# Minibinder mutations against a Myxococcia PRC-barrel protein

The target is a PRC-barrel domain-containing protein from Myxococcia.

Target sequence: MRIRYTRLKVMEVVADAEGRLLGSVRRLLFDSRKRVMLGLAFKGRTLSTEHWARAEDIGRVGENIVFLKNAAAAHDDQPPGRDLEDMFGLSVTSLDGKRLGSLDDAVFESDDWTLKALVLDNGGEVDVDADTVLGEDTILLRKGAADEVRHPVTAGGGFFSRIFHSQPPPPTPERPRRSRRRRKD

Starting binder: SLREEIDRYAEDIKEALEEKGLDLMSLEEIRRIVEKYMKKAEEGMPKIEALEKIFGEIRDEVLRRAQ

Co-folded model of the target and the binder:
């Protein structure tokens, strides 16, 4: 099943074997070279520090809940990888020089947690392939990727799904981000 | 016990909402939803389904109040 990072980010983490709520998802731990989710970081009231679980220990993903196999899958040491959100806002450009937009979301395969598609700031979705480069400052896609951008319909599962996705808050008028736009200098 | 589990879930959910800046429901309101579905789980609703309904109702109410 394909799932967007922003869906995972609002989920709770439950240890399936114990039936225990462990906390809320905080970060997706990402390996940009292998293009996979390594795990999820989460924090809850019963945890003294942020914990994390390996992707292989995720047994099931529901509508609102990530189910870990058991509570022992929760680790309190330093997690691997980097925060996927560090890549958001990066320019997405194809090798033929077309700018597709900025990264806004990412789509993963829940069976193996590989990155399958990028979501652009205009809502467009484009598949990741062997020619994709996830750089520190920019994302580079194959030649012709701009012609392969999809605009998926978000009214998939029913009335509830349509309400949740069909009326985002009105966008704030664009303002200069003096301290946040250092790359333009 | 069931009462203790309800209280722990409600407190954990309240804290999670506070941390996300979505502290729009009282602990009593959250507890009422948790209790409703935990009692249904005792009556035969699968535990996974009960948890999904709890978090679904809380999410829906928070979104409604945030508008």
């Amino acid at each position: 099943m394909r799932i967007r990072y922003t869906r995972l980010k609002v989920m709770e983490v439950v240890a399936d074997a114990e039936g225990r709520l462990l906390g809320s998802v905080r970060r997706l731990l990402f390996d940009s070279r292998k293009r996979v989710m390594l795990g999820l970081a989460f924090k809850g009231r019963t945890l003294s520090t942020e914990h994390w679980a390996r992707a292989e220990d995720i047994g099931r993903v529901g509508e609102n809940i990530v189910f870990l196999k058991n509570a022992a899958a929760a680790h309190d040491d330093q997690p691997p990888g980097r925060d996927l959100e560090d890549m958001f806002g990066l320019s997405v450009t194809s090798l033929d020089g077309k700018r597709l937009g900025s990264l806004d979301d990412a789509v993963f395969e829940s069976d193996d947690w590989t990155l399958k598609a990028l979501v652009l700031d205009n809502g467009g979705e484009v598949d990741v392939d062997a020619d994709t480069v996830l750089g520190e400052d920019t994302i580079l896609l194959r030649k012709g990727a701009a012609d392969e951008v999809r605009h998926p319909v978000t009214a998939g599962g029913g009335f509830f799904s349509r309400i949740f996705h069909s009326q985002p808050p009105p966008p704030t008028p664009e303002r200069p981000r003096r301290s946040r736009r250092r790359r333009k200098d | 016990s069931l009462r203790e589990e309800i209280d722990r879930y409600a407190e954990d959910i309240k804290e999670a909402l506070e941390e996300k800046g979505l502290d729009l429901m009282s602990l009593e309101e959250i507890r009422r939803i948790v209790e409703k579905y935990m009692k249904k789980a005792e009556e035969g609703m699968p535990k996974i389904e009960a948890l999904e309904k709890i978090f679904g109702e809380i999410r829906d109410e928070v979104l409604r109040r945030a508008q």

All structures and binding changes here are computed predictions, not laboratory measurements.

## Helix 3 and the target's Arg60 to Phe67 stretch

Round 1. With I48N+E52D+G56R, predicted binding weakens. In helix 3 of the starting binder, Ile48 rests against target Arg60 and Phe67, Glu52 hydrogen-bonds to the backbone of target Glu63 and Asn64, and Gly56 grazes target Asn64. The variant has no reliable placement. The shorter aspartate may fall short of that loop, or arginine may crowd it.

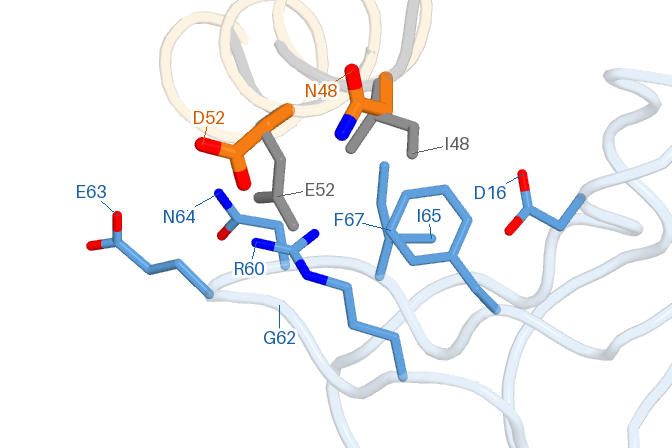
E52D and I48N near target Arg60, Asn64 and Phe67, overlaid on the earlier pose, with old side chains gray, new ones orange and target residues blue. Throughout, dashed lines are the polar contacts of just the one model drawn; only those that persist from model to model count as bonds in the text.

Round 2. The I48H+F55I variant is predicted to bind much better. Binder His48 keeps isoleucine's contacts and adds a hydrogen bond to target Arg60. Binder Ile55 gives up phenylalanine's contact with target Leu21 but stays against Glu12, Asn64 and Ile65. The binder shifts, and its Glu52 gains a bond to the target's Ile65 backbone. A polar ring and a smaller hydrophobe may together seat the helix better. This becomes the parent sequence.

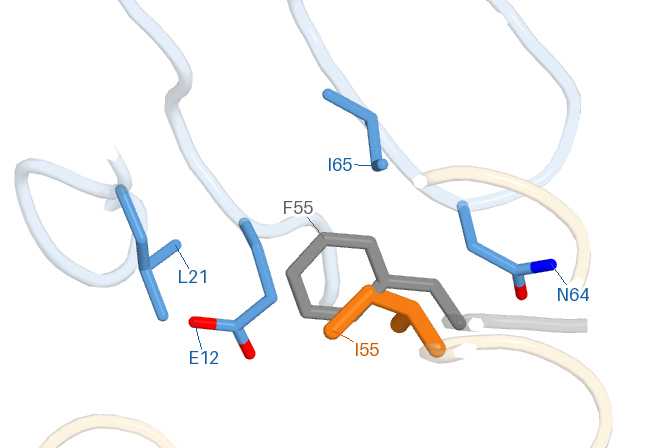
F55I beside target Glu12, Leu21, Asn64 and Ile65.

Round 3. Against the parent sequence, D12E+H48I+I55F is predicted to bind far more weakly. It reverses both round 2 mutations and lengthens binder Asp12, which only brushes target Leu21 and Thr46. No dependable pose emerges. Isoleucine cannot make histidine's bond to target Arg60, but the effects of the three mutations cannot be separated.

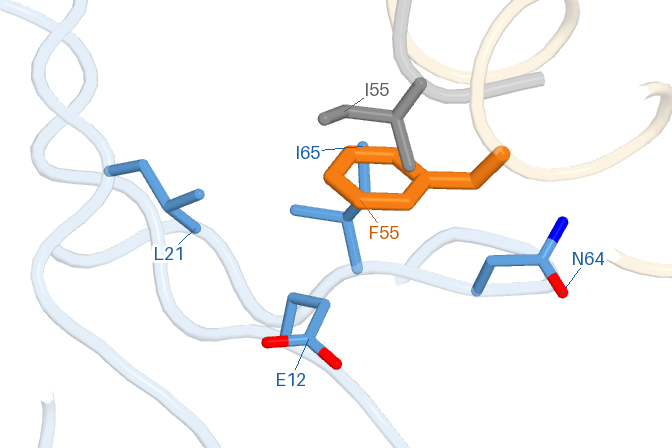
I55F among target Glu12, Leu21, Asn64 and Ile65.

## Charged positions on helix 1

Round 4. With D12E+E15V, modelled binding weakens. The longer side chain at binder position 12 settles against target Leu21. Binder Val15 still touches target Arg45 but loses glutamate's salt bridge to it. That loss may outweigh the new contacts, which include a salt bridge from binder Arg59 to target Glu12 in the shifted pose.

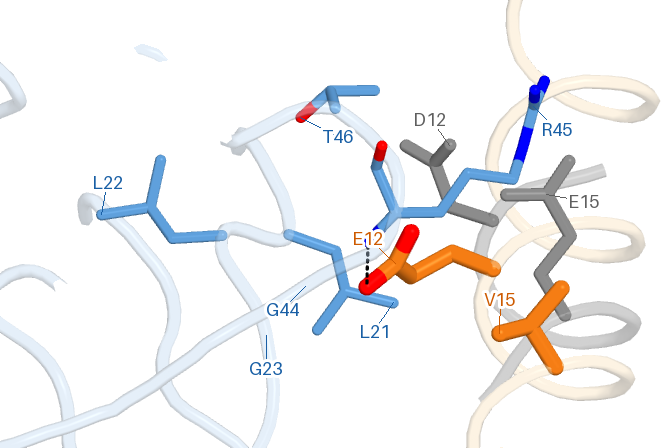
D12E and E15V near target Leu21, Gly44, Arg45 and Thr46.

Round 5. The K20W+Q67N variant is expected to bind much worse, and its position on the target is uncertain. In the parent sequence, binder Lys20 forms a salt bridge with target Glu12, which neutral tryptophan cannot replace. The binder's terminal Gln67 has no consistent contact, making position 20 the likelier cause.

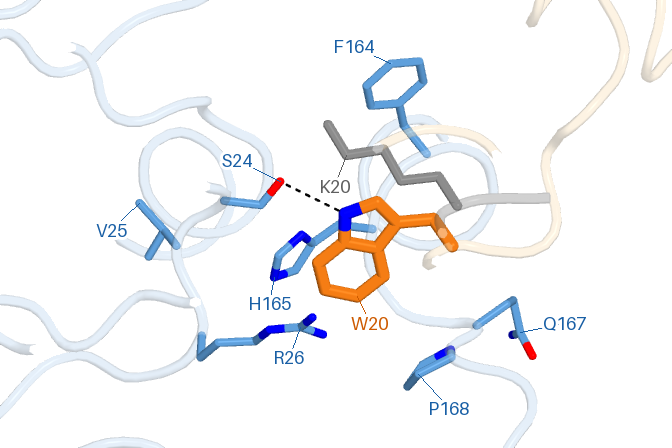
K20W near target Ser24, Arg26 and Phe164.

## The middle of helix 3 and binder position 19

Round 6. Compared with the parent sequence, E52L+I55V binds far more weakly in the prediction and finds no reliable pose. Binder Glu52 normally hydrogen-bonds to the backbone of target Glu63, Asn64 and Ile65. A carboxylate suits exposed backbone NH groups, whereas leucine's side chain cannot accept hydrogen bonds. Valine also trims the binder's hydrophobic bulk beside target Ile65.

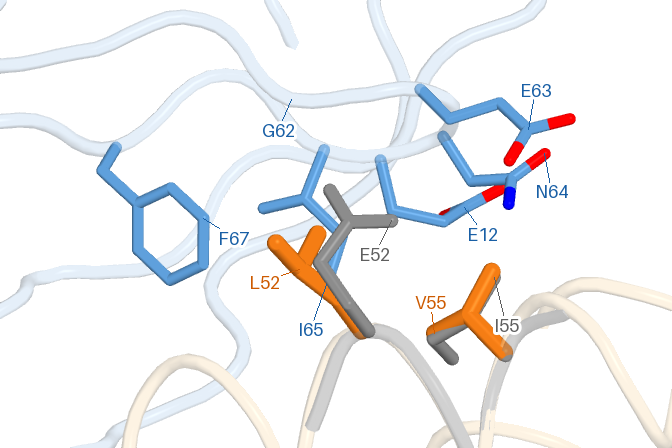
E52L and I55V overlaid on the earlier pose, beside target Glu12, Glu63, Asn64 and Ile65.

Round 7. With E19K+L51F, predicted binding drops sharply. Binder Glu19 pairs with target Arg26, so lysine puts a like charge in place of a salt bridge. Binder Leu51 only skims target Val14, Gly19, Ile65 and Phe67, and a rigid ring may fit poorly there. With no trustworthy pose, both explanations remain inferences.

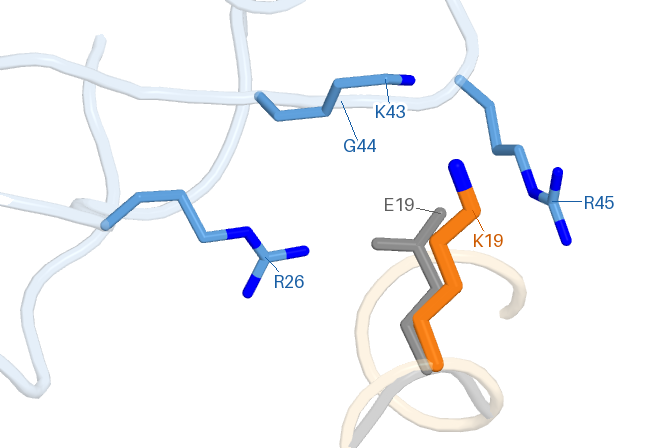
E19K overlaid on the earlier pose, near target Arg26, Lys43 and Arg45.

Round 8. The E19L+L51Q variant is predicted to bind much worse, again without a dependable placement. Leucine removes the binder's salt bridge to target Arg26 without adding repulsion. Glutamine brings a polar amide to the largely hydrophobic patch around target Val14, Ile65 and Phe67, where it may lack partners.

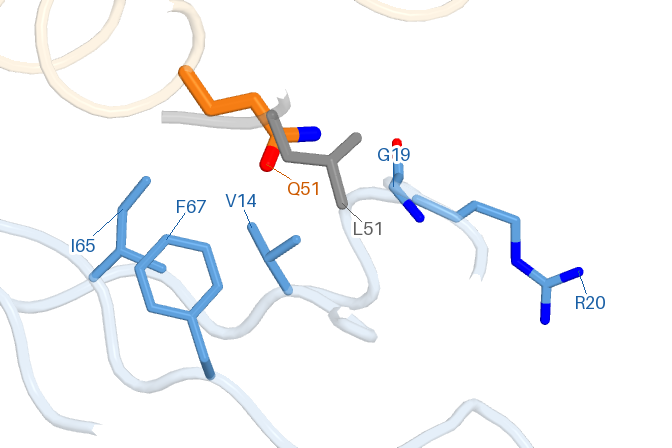
L51Q near target Val14, Gly19, Ile65 and Phe67.

Round 9. Relative to the parent sequence, E19F+R59Q is far weaker in modelled binding. Binder Phe19 lies against target Arg26 in place of the salt bridge. Binder Gln59 touches target Asn64 and Phe160 but lacks arginine's hydrogen bond to Asn64. The shift in pose also puts binder Glu52 near the like charge of target Glu63. Lost polar bonds and this repulsion may outweigh the relief of removing a positive charge near target Arg7.

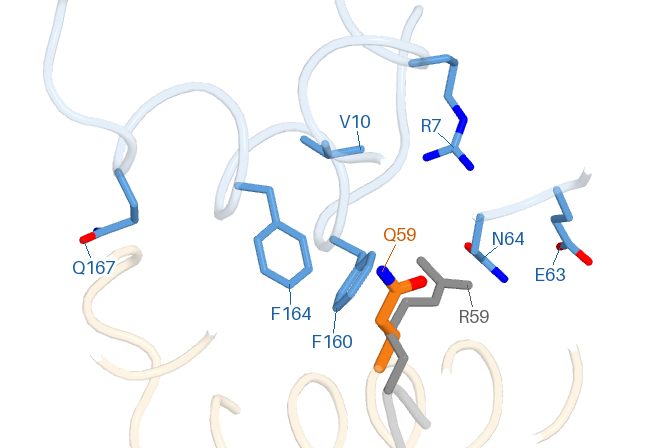
R59Q near target Arg7, Glu63, Asn64 and Phe160.

## Both helices around target Leu21

Round 10. With D12E+I13L+E52A, expected binding falls steeply. Helix 1 gains contacts: the binder's new Glu12 reaches target Leu21, Gly44 and Arg45, and its Leu13 meets target Glu12 and Leu21. Binder Ala52, however, loses all of glutamate's backbone bonds and merely brushes target Ile65. As the pose moves, binder His48 leaves target Arg60 and binder Tyr9 loses its bond to the target's Gly19 backbone. The added contacts apparently cannot replace these anchors.

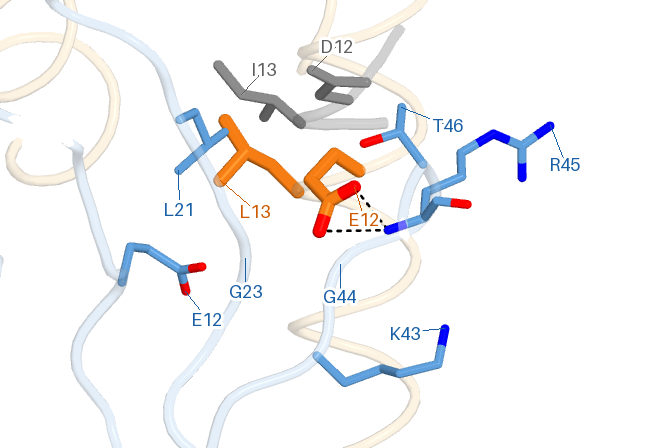
D12E and I13L near target Glu12, Leu21, Gly44 and Arg45.

Round 11. The R8E+L51Y+I55W variant is predicted to bind much worse. Binder position 8 loses its faint contact with target Gly19 and Arg20. Binder Tyr51 presses against target Val14 and Phe67 and bonds to the Gly19 backbone, while binder Tyr9 loses its own bond there. Binder Trp55 extends to target Leu21. The large rings may force a less favorable pose, though the contacts alone do not explain so large a drop.

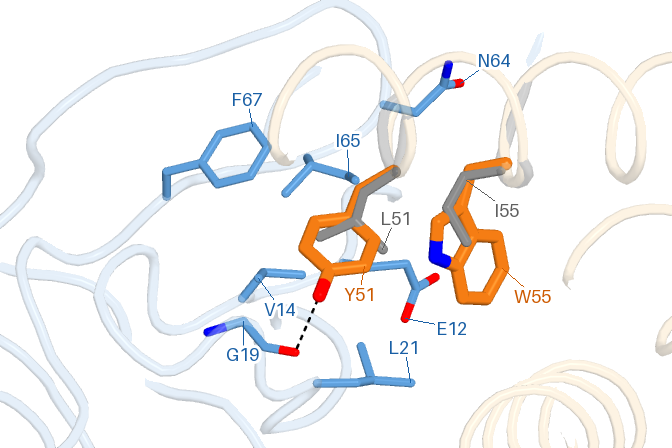
I55W and L51Y near target Val14, Gly19, Leu21 and Ile65, with the old binder overlaid on the new pose.

## Binder positions 15 to 20 and the end of helix 3

Round 12. Against the parent sequence, K20L+Q67R is computed to bind far more weakly, with no reliable pose. As in round 5, the binder loses the charge that pairs Lys20 with target Glu12, alongside a mutation at a terminus with no lasting contact. Leucine is much smaller than tryptophan, so lost charge seems a better shared explanation than bulk.

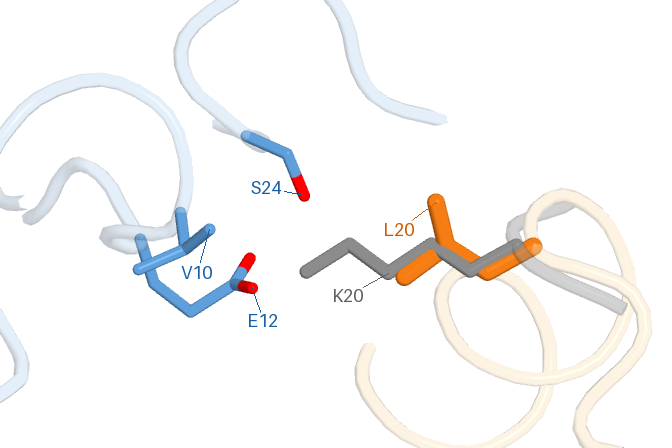
K20L overlaid on the earlier pose, near target Val10, Glu12 and Ser24.

Round 13. With E5R+E15W+E61I, predicted binding improves greatly. Binder Trp15 trades the salt bridge to target Arg45 for broad contact along Lys43, Gly44 and Arg45. An indole can lie flat against backbone and long basic side chains, offering coverage that valine in round 4 could not. The pose adjusts, with binder Glu11 now against target Arg45 and binder Arg59 paired with target Glu12. Binder positions 5 and 61 have no consistent target contact before or after, but indirect effects remain possible. All three mutations enter the parent sequence.

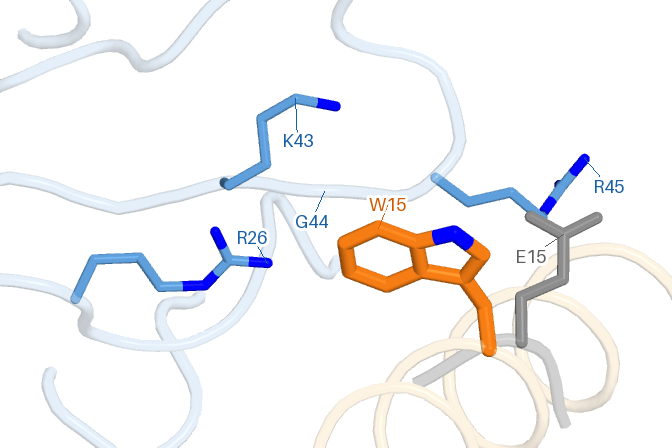
E15W beside target Lys43, Gly44 and Arg45.

Round 14. The W15E+K20A variant is expected to bind much worse and cannot be placed with confidence. It removes the binder's indole from the target's Lys43 to Arg45 loop. It also truncates binder Lys20, which in the parent sequence pairs with target Glu12, hydrogen-bonds to Ser24 and touches Phe164. Either loss could contribute.

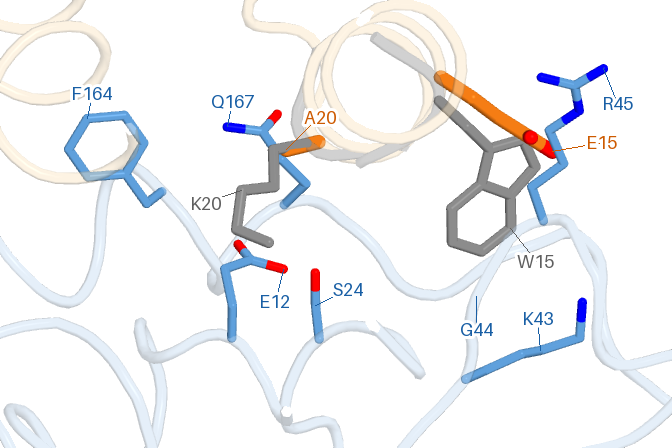
K20A and W15E near target Glu12, Ser24, Lys43, Arg45 and Phe164.

Round 15. Compared with the parent sequence, E19M+K20H is weaker in the prediction. Binder Met19 has no lasting contact where glutamate paired with target Arg26. Binder His20 still touches target Phe164 but loses the links to Glu12 and Ser24, probably because histidine is shorter than lysine and mostly uncharged.

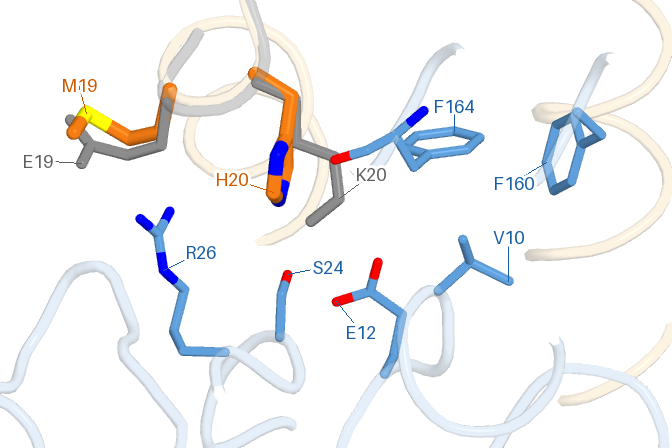
K20H and E19M near target Glu12, Ser24, Arg26 and Phe164.

Round 16. With E19Y+R59K+L63V, predicted binding holds about steady. Binder Tyr19 replaces the salt bridge with a hydrogen bond to target Arg26 and lies against Arg26 and Lys43. Binder Lys59 keeps arginine's bond to the target's Val10 backbone and its contact with Phe160, but loses Glu12, Asn64 and Phe159. Binder Val63 touches target Phe160 as well as Phe159, while binder Lys20 loses its bond to target Ser24. Gains and losses may cancel, and the parent sequence stays unchanged.

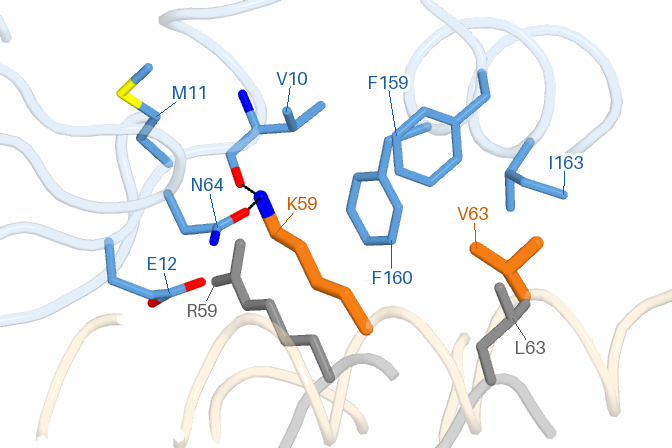
R59K and L63V near target Val10, Glu12, Asn64, Phe159 and Phe160.

## The interface as a whole

The best design comes from round 13 and carries E5R+E15W+I48H+F55I+E61I. It has a confidently modelled interface and is predicted to bind far better than the starting binder.

Final binder: SLRERIDRYAEDIKWALEEKGLDLMSLEEIRRIVEKYMKKAEEGMPKHEALEKIIGEIRDIVLRRAQ

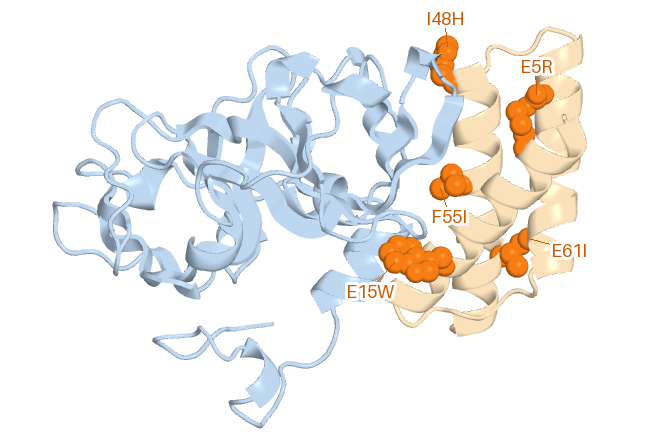
The final complex, with the target pale blue, the binder pale orange and side chains that differ from the start as orange spheres.

Every round combines mutations, so preferences at single positions are inferences. On binder helix 3, the predictions favor glutamate at 52, reaching the backbone of target Glu63 to Ile65. Around it they favor histidine at 48 against target Arg60 and Phe67, and medium-sized aliphatic residues at 51 and 55. Binder position 59 suits a long positive side chain near target Val10 and Glu12, and position 63 a hydrophobe against target Phe159.

On binder helix 1, they favor lysine at 20 for target Glu12 and a broad aromatic at 15 along the target's Lys43 to Arg45 loop. Binder Glu11 and Asp12 supply charge partners for target Arg45, and binder Tyr9 bonds to the target's Gly19 backbone. Binder position 19 appears to need a hydrogen-bond acceptor for target Arg26, either glutamate or possibly tyrosine.

The predictions disfavor variants that shorten or neutralize binder Glu52, replace Lys20, put large rings at 51 or 55, or place a positive or purely hydrophobic side chain at 19. Extra contact area does not appear to compensate when the main polar anchors are lost.